Designing a minibinder against an archaeal diphthine--ammonia ligase

A phenylalanine at the end of a target helix is the landmark of this site on diphthine--ammonia ligase, an enzyme from Archaea. Other hydrophobic side chains surround it, with charged ones toward the edges. Our binder is a 67-residue minibinder with three helices.

Target sequence: MAGLKDATKITKLRLGVLFSGGKDSTFATYIATVFGWDVACLITLKSENPESFMFHTPNIDLTSYQAEAMGLPLLVEKTSGKKEDELGDLFLALQKAKEQYNINGIIVGALASDYQHERVNRVCEELQLKTFAPLWHKDQAMLLKEMIDLGMEISISSVAADGLGEKWLGRKLDSAAYNELMQLHYRIGLHPAGEGGEYESLVLYCPFLFKKRLDIQKAEKIMENQYVGTYLIQKVALDAV

Starting binder sequence: SEERKKWIEEQMKKFLKIYRRIFPKLIEIYLDDDDDDDFGEYAKEFEKNSEEAEKKFKERLKEYLEN

Computed backbone of the complex, before any changes:
Amino acid sequence: MAGLKDATKITKLRLGVLFSGGKDSTFATYIATVFGWDVACLITLKSENPESFMFHTPNIDLTSYQAEAMGLPLLVEKTSGKKEDELGDLFLALQKAKEQYNINGIIVGALASDYQHERVNRVCEELQLKTFAPLWHKDQAMLLKEMIDLGMEISISSVAADGLGEKWLGRKLDSAAYNELMQLHYRIGLHPAGEGGEYESLVLYCPFLFKKRLDIQKAEKIMENQYVGTYLIQKVALDAV
Amino acid sequence: SEERKKWIEEQMKKFLKIYRRIFPKLIEIYLDDDDDDDFGEYAKEFEKNSEEAEKKFKERLKEYLEN
């Protein structure tokens, strides 16, 4: 096995998480901890452009509460959100994380496309960071069921699809919600885990990862039209579990 | 407290069930990885030592739940 002797120079995986606060990046982090890998920091790219391909997440500012709930350092970097700038912004963010936290790899959740995964992989190769993307090319509906069965507390933070109206904003993804998403999938082709961009999520609690729970104390549902809306969270507290 | 101990035992059972379902699938995936020897080497080590890997996971899980 070539490189085994050289691999002892990396005696321990030390990972940063490309963290959106959603279910996918959180579950990817859980899986890495199951492998026994050390998670050293969370890395959030905050876009000022709501149309960013890679980094648009409503309520991205809540990642600081999630980082505190997990007891992990958080590195927040701004991005213009323009497609041509995002790769360079990612590079700078990951470079800072590597320098500050001595990471040798990056955990990545589900991204919208193969193209975006290739872009992240390129940056990681340039920075000599290994990429761990355990949700990539997996059955997304089955992964969502695993997240629910694990006891992840997942709230829908935005919707953008036929069949998903205002009632879905702020709704927790429990078994009943899962079954409704599967029925929508069967009837109209909706992607139940939101992998087509049908919804975004915010994790309020994850067993094993979160030492505290996010308690949403004030929020507003803002609909742009019948099918597009945001659960704008205005006040959050951290509760003991 | 006794309520705390019961809660810990319940969480241990829950997480071990999930671990036992997920871990073999993840190992299989990374054994197929053509490109990255580092993760492939970790998968091979975990496959060879699956009993030891579970023991270490139990220790980490107990420490997490007690703190």
């Amino acid at each position: 096995m070539a490189g085994l002797k050289d691999a002892t120079k990396i005696t321990k995986l030390r990972l940063g998480v490309l963290f959106s606060g959603g279910k996918d990046s959180t579950f990817a982090t859980y899986i890495a901890t199951v492998f026994g890998w050390d998670v050293a920091c969370l890395i959030t790219l905050k876009s000022e452009n709501p149309e960013s391909f890679m980094f648009h997440t409503p309520n991205i500012d809540l990642t600081s509460y999630q980082a505190e709930a997990m007891g992990l350092p958080l590195l927040v970097e701004k991005t213009s959100g323009k497609k041509e700038d995002e790769l360079g912004d990612l590079f700078l963010a990951l470079q800072k994380a590597k320098e500050q936290y001595n990471i040798n790899g990056i955990i990545v959740g589900a991204l919208a496309s193969d193209y975006q995964h290739e872009r992240v992989n390129r940056v990681c190769e340039e920075l000599q960071l290994k990429t761990f993307a355990p949700l990539w090319h997996k059955d997304q509906a089955m992964l969502l069921k695993e997240m629910i069965d694990l006891g992840m507390e997942i709230s829908i933070s935005s919707v953008a699809a036929d069949g998903l109206g205002e009632k879905w904003l702020g709704r927790k993804l429990d078994s009943a919600a899962y079954n409704e998403l599967m029925q929508l999938h069967y009837r109209i082709g909706l992607h139940p885990a939101g992998e087509g961009g049908e919804y975004e999520s915010l994790v309020l609690y994850c067993p094993f990862l979160f030492k505290k729970r996010l308690d949403i104390q004030k929020a507003e549902k803002i609909m742009e039209n019948q099918y597009v809306g945001t659960y704008l969270i205005q006040k959050v507290a951290l509760d003991a579990v | 407290s006794e309520e705390r101990k019961k809660w810990i035992e319940e969480q241990m059972k829950k997480f071990l069930k999930i671990y036992r379902r997920i871990f073999p699938k993840l190992i299989e995936i990374y054994l197929d990885d053509d490109d990255d020897d580092d993760f492939g080497e970790y998968a091979k080590e975990f496959e060879k030592n699956s009993e030891e890997a579970e023991k270490k996971f139990k220790e980490r899980l107990k420490e997490y739940l007690e703190n």

The structures and the effects of all mutations here come from computer prediction rather than measurement. Each mutant is built on, and compared with, the best design so far, which we call the working design. Mutations are always in the binder, and the landmark is target F35.

We begin with F39S, in helix 2. This form of the binder is predicted to grip the target less tightly. Binder F39 lies against target L13, W37, K130, T131 and F132. Serine is too small and polar to cover that surface, a likely reason the mutant cannot be placed reliably. We keep the starting design.

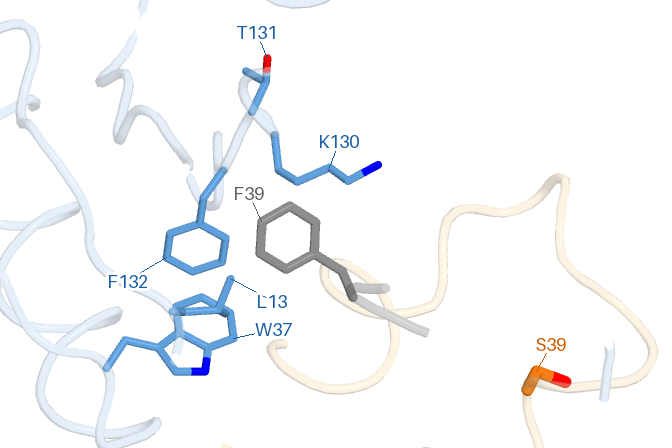
F39S overlaid on the earlier pose near target W37 and F132, with the old side chain gray, the new one orange and target residues blue. The close-ups each come from a single predicted structure, whose polar contacts are dashed; only those that persist from model to model count as bonds in the text.

The predicted effect of D38E/F46L, both in helix 2, is strongly favorable. Binder E38 keeps the salt bridge to target K130 and, being one carbon longer, also reaches target I10. Binder L46 keeps the contact with target F35 and adds target L4. Nearby, binder Y42 gains contact with target F35 and a hydrogen bond to its backbone. The helix may sit better, though we cannot divide the credit. This becomes the working design.

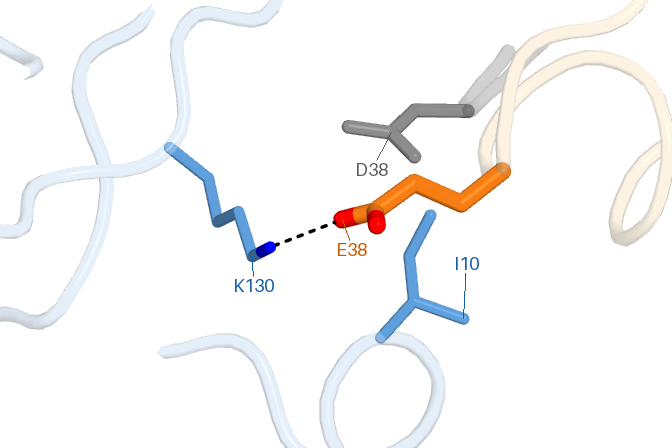
D38E beside target I10 and K130, with the old binder overlaid on the new pose.

Under K25L/L46R, predicted affinity falls sharply. Binder K25, in helix 1, had a salt bridge with target E146, and binder L46 touched target L4 and F35. The mutant has no dependable pose. Removing a charge pair and putting a charge against hydrophobic residues could each be costly.

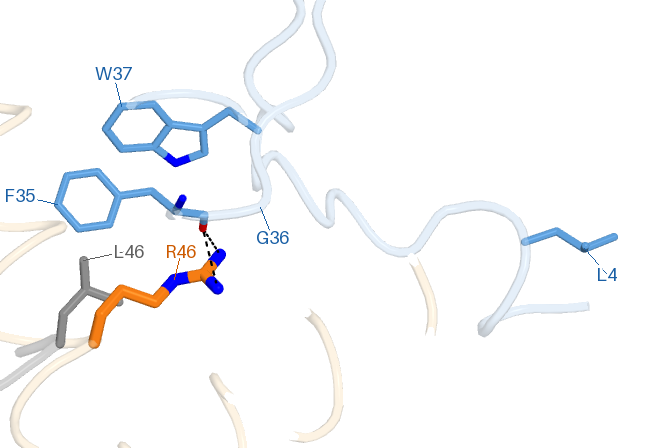
L46R with target L4, F35, G36 and W37.

When Y30N is modeled, the complex is greatly destabilized. The binder's Y30, in helix 1, rests its ring against target F132 and P134. Aromatic rings pair well with both phenylalanine and proline, and the shorter asparagine probably cannot substitute. Its position remains uncertain.

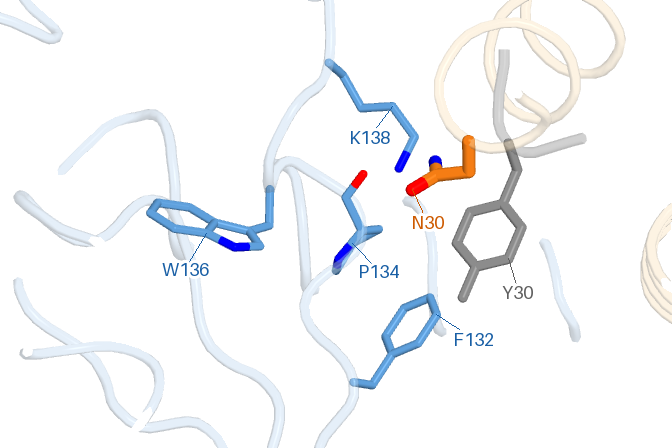
Y30N overlaid on the earlier pose near target F132 and P134.

The F15Y/E38K form is expected to hold the target less tightly. In helix 1, binder Y15 retains the contact with target P207 and adds a hydrogen bond to target Y205. Binder K38, however, loses target I10 and the K130 salt bridge, and only grazes target T131. Charge reversal beside a lysine is a plausible cause, but the pair does not isolate it.

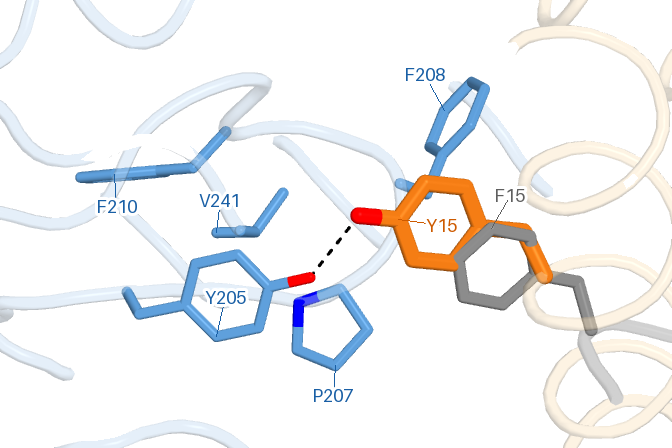
F15Y with target Y205, P207 and F208.

For N49L/E52M, the computed effect on binding is strongly unfavorable. Binder N49, in a loop, and E52, in helix 3, both touched target L4. Hydrophobic replacements might seem suited to a leucine, yet no reliable pose emerges. The contacts do not explain this result.

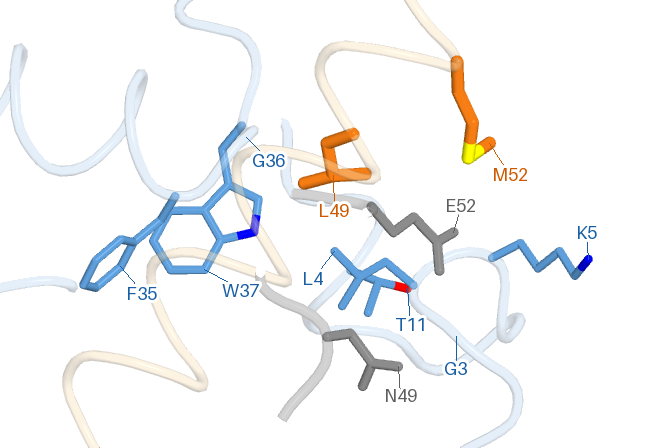
N49L/E52M overlaid on the earlier pose near target L4 and F35.

Under F15N, predicted affinity goes up. The phenylalanine touched target P207, whereas the asparagine touches target F208 and hydrogen bonds to its backbone. Binder W7 also gains target V241, while binder Y64 loses its own bond to the F208 backbone. A small amide appears to suit this loop, where backbone groups are accessible. F15N joins the working design.

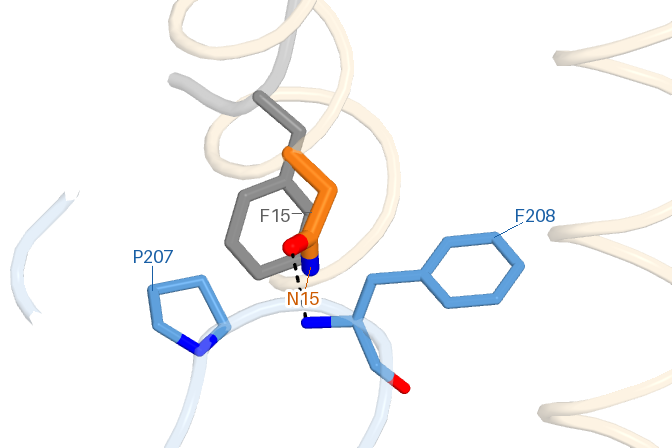
F15N with target P207 and F208.

Modeling I18V/E45D gives a much less stable complex. Binder I18, in helix 1, touched target P207, but V18 meets target D149 and L150 in a shifted pose, and binder N15 loses its backbone hydrogen bond. In helix 2, binder E45 had no steady contact and D45 merely brushes target G3. The shorter side chain at 18 is the likelier cause, though it is not tested alone.

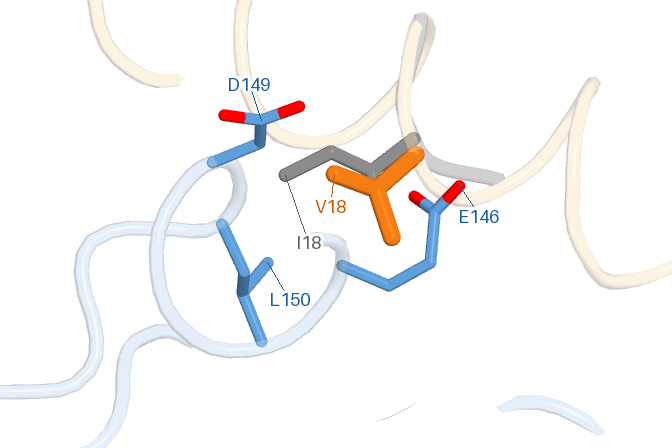
I18V near target E146, D149 and L150, with the old binder overlaid on the new pose.

The E45D/L46G form is predicted to grip far less tightly. Binder E45 had no regular partner, but L46 leaned on target F35. Glycine removes that side chain and tends to weaken helices, either of which could explain why this mutant finds no settled position.

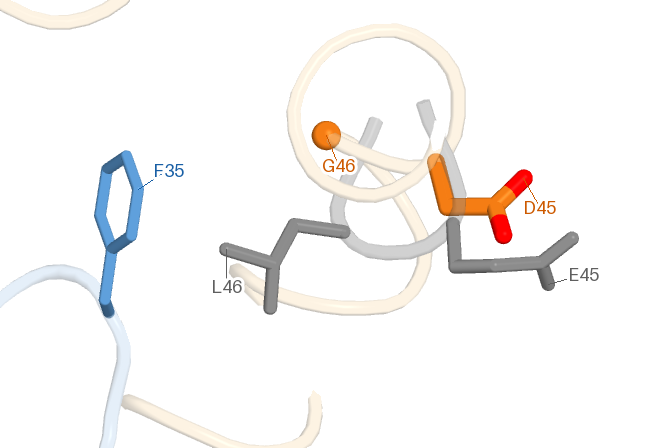
E45D/L46G overlaid on the earlier pose near target F35.

The modeled effect of I29D/L46G is strongly unfavorable. Binder I29, in helix 1, touched target K138 and M142. D29 forms a salt bridge with K138 but leaves M142, and binder G46 scarcely reaches target F35 and W37. The pose shifts, costing binder N15 and I18 their holds on the target loop. The new charge pair apparently cannot offset these losses.

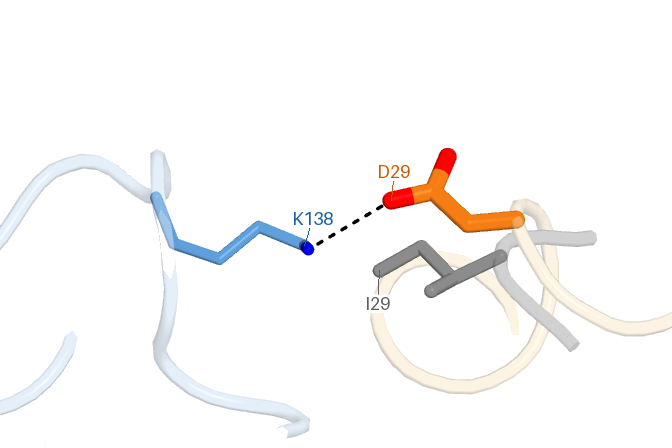
I29D beside target K138, with the old binder overlaid on the new pose.

Under K25F/L46R, computed affinity drops steeply. Binder F25 trades the salt bridge with target E146 for contact with target M142, L143 and E146. Binder R46 hydrogen bonds to the backbone of target F35 in place of the leucine's nonpolar contact, and the pose moves. Both mutants containing L46R fare badly, but both also remove K25.

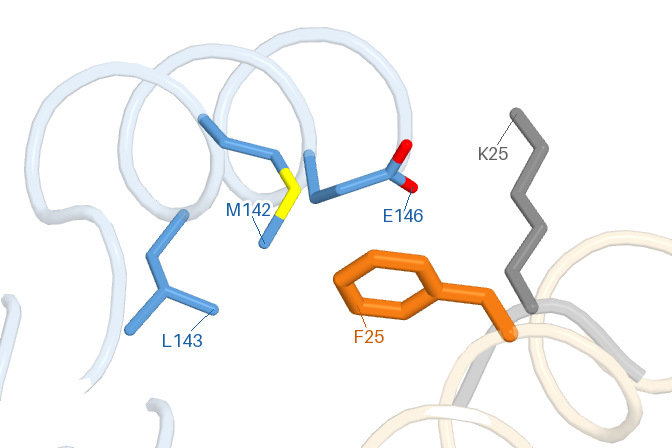
K25F with target M142, L143 and E146.

When K25M is modeled, the complex is destabilized. Methionine is similar in length to lysine and still touches target E146, but it cannot form the salt bridge. This single mutation suggests that the charge itself matters at binder position 25.

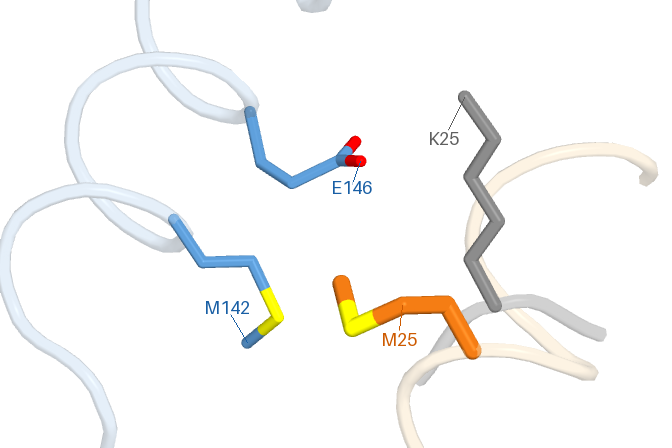
K25M with target M142 and E146.

The I29D form is expected to grip the target much less tightly. Binder D29 touches target K138, now without a salt bridge, and loses target M142. Again the pose shifts and binder N15 and I18 lose their loop contacts. I29D therefore suffices for a large loss without L46G, probably because this spot needs nonpolar bulk.

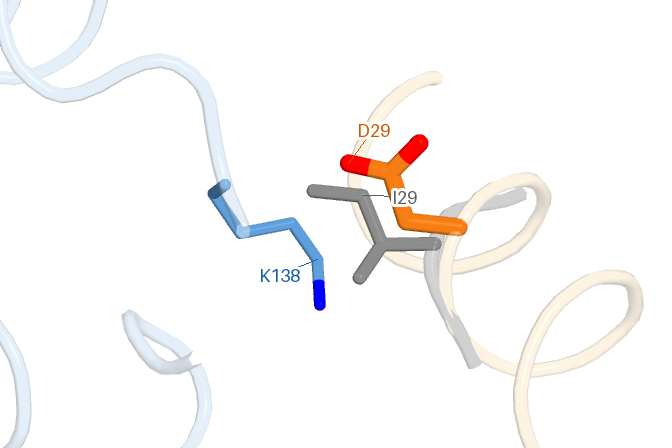
I29D beside target K138, with the old binder overlaid on the new pose.

For I8Y/A43L, the predicted effect is favorable. Binder position 8, in helix 1, has no steady target contact before or after. In helix 2, L43 reaches target F35, which alanine did not, and binder L26 and F39 also gain contact with that ring. Enclosing F35 more fully is a reasonable explanation, although Y8 could contribute indirectly. Both mutations enter the working design.

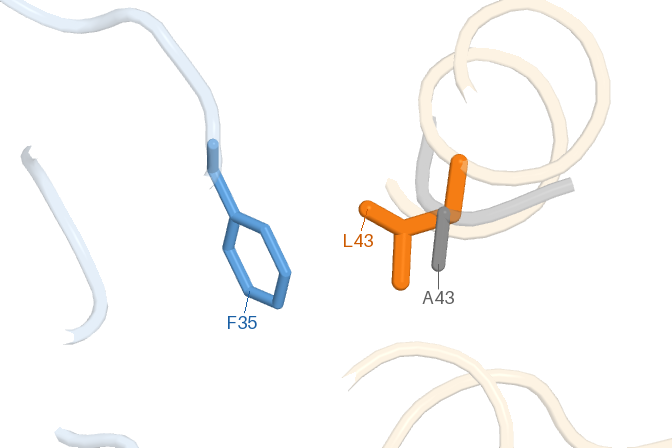
A43L beside target F35.

Under K25P/L61F, expected affinity goes down markedly, and the binder cannot be positioned with confidence. Proline removes the salt bridge to target E146 and may disrupt helix 1. In helix 3, binder L61 touched target F208, where a larger ring might crowd. We cannot separate these effects.

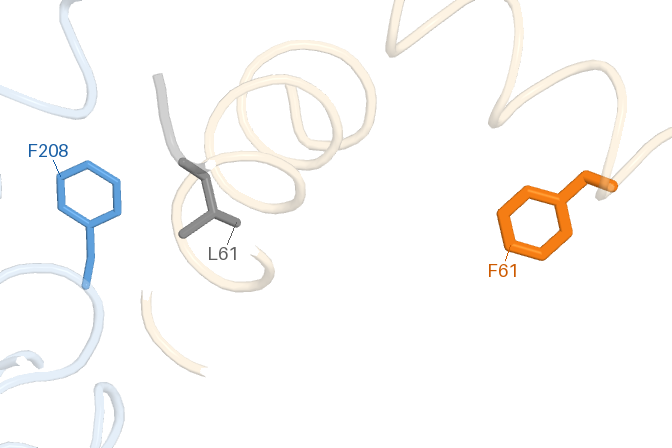
L61F overlaid on the earlier pose near target F208.

With Y42E, the modeled complex is strongly destabilized. Binder Y42, in helix 2, touched target I10, T11, F35 and W37 and hydrogen bonded to the F35 backbone. Glutamate keeps only W37 and adds a salt bridge to target K130. That appears a poor exchange for a ring that supplies both broad contact and a hydrogen bond.

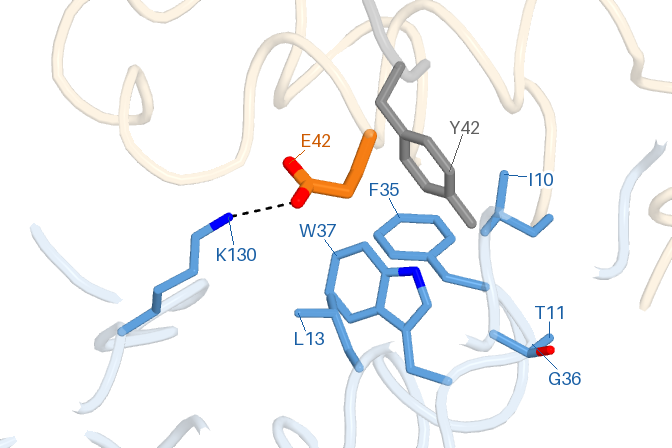
Y42E with target I10, T11, F35, W37 and K130.

The E45D/S50T form is predicted to grip about as tightly as the working design, which stays unchanged. Neither binder position 45 nor 50, in helix 3, contacts the target steadily before or after. This tolerance suggests that I18V and L46G drove the losses when each was paired with E45D.

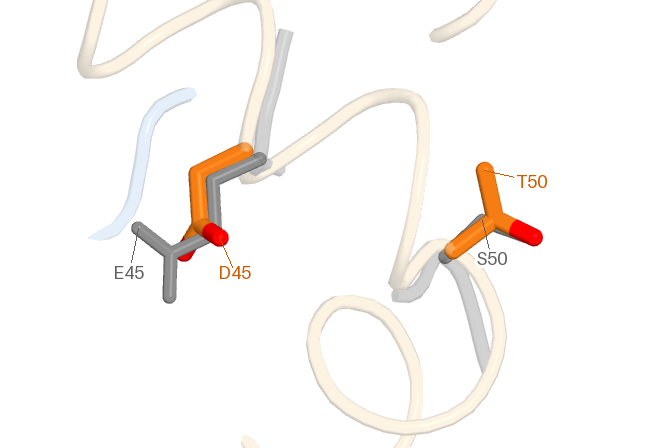
E45D/S50T, with no target residue close enough to be drawn.

The best design overall carries I8Y/F15N/D38E/A43L/F46L. It is predicted to bind far better than the start, and its interface is modeled with confidence.

Final binder sequence: SEERKKWYEEQMKKNLKIYRRIFPKLIEIYLDDDDDDEFGEYLKELEKNSEEAEKKFKERLKEYLEN

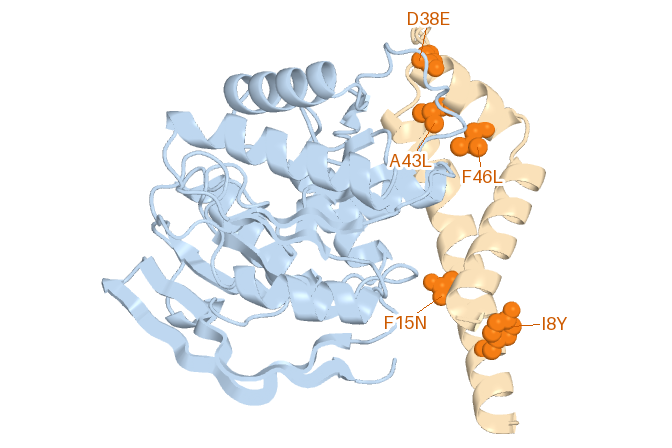
The final complex, with the target pale blue, the binder pale orange and side chains that differ from the start as orange spheres.

What does this target want? The predictions favor a hydrophobic enclosure for target F35, built from binder L26, Y30, F39, Y42, L43 and L46. They favor aromatic rings at binder positions 30, 39 and 42, and aliphatic side chains at 18 and 29, facing target P207 and M142. Around target F208, they favor asparagine at binder position 15 for a backbone hydrogen bond, with binder F57, L61 and Y64 providing nonpolar contact.

At the edges, the predictions favor lysine at binder position 25, opposite target E146. They also lean toward glutamate at 38, near target I10 and K130, though it was only changed in pairs and its salt bridge is absent from the final model. They disfavor small polar or acidic replacements for the three aromatic anchors and aspartate at 29. With less certainty, they argue against glycine or arginine at 46 and proline at 25. In these models, a new salt bridge does not make up for lost hydrophobic contact.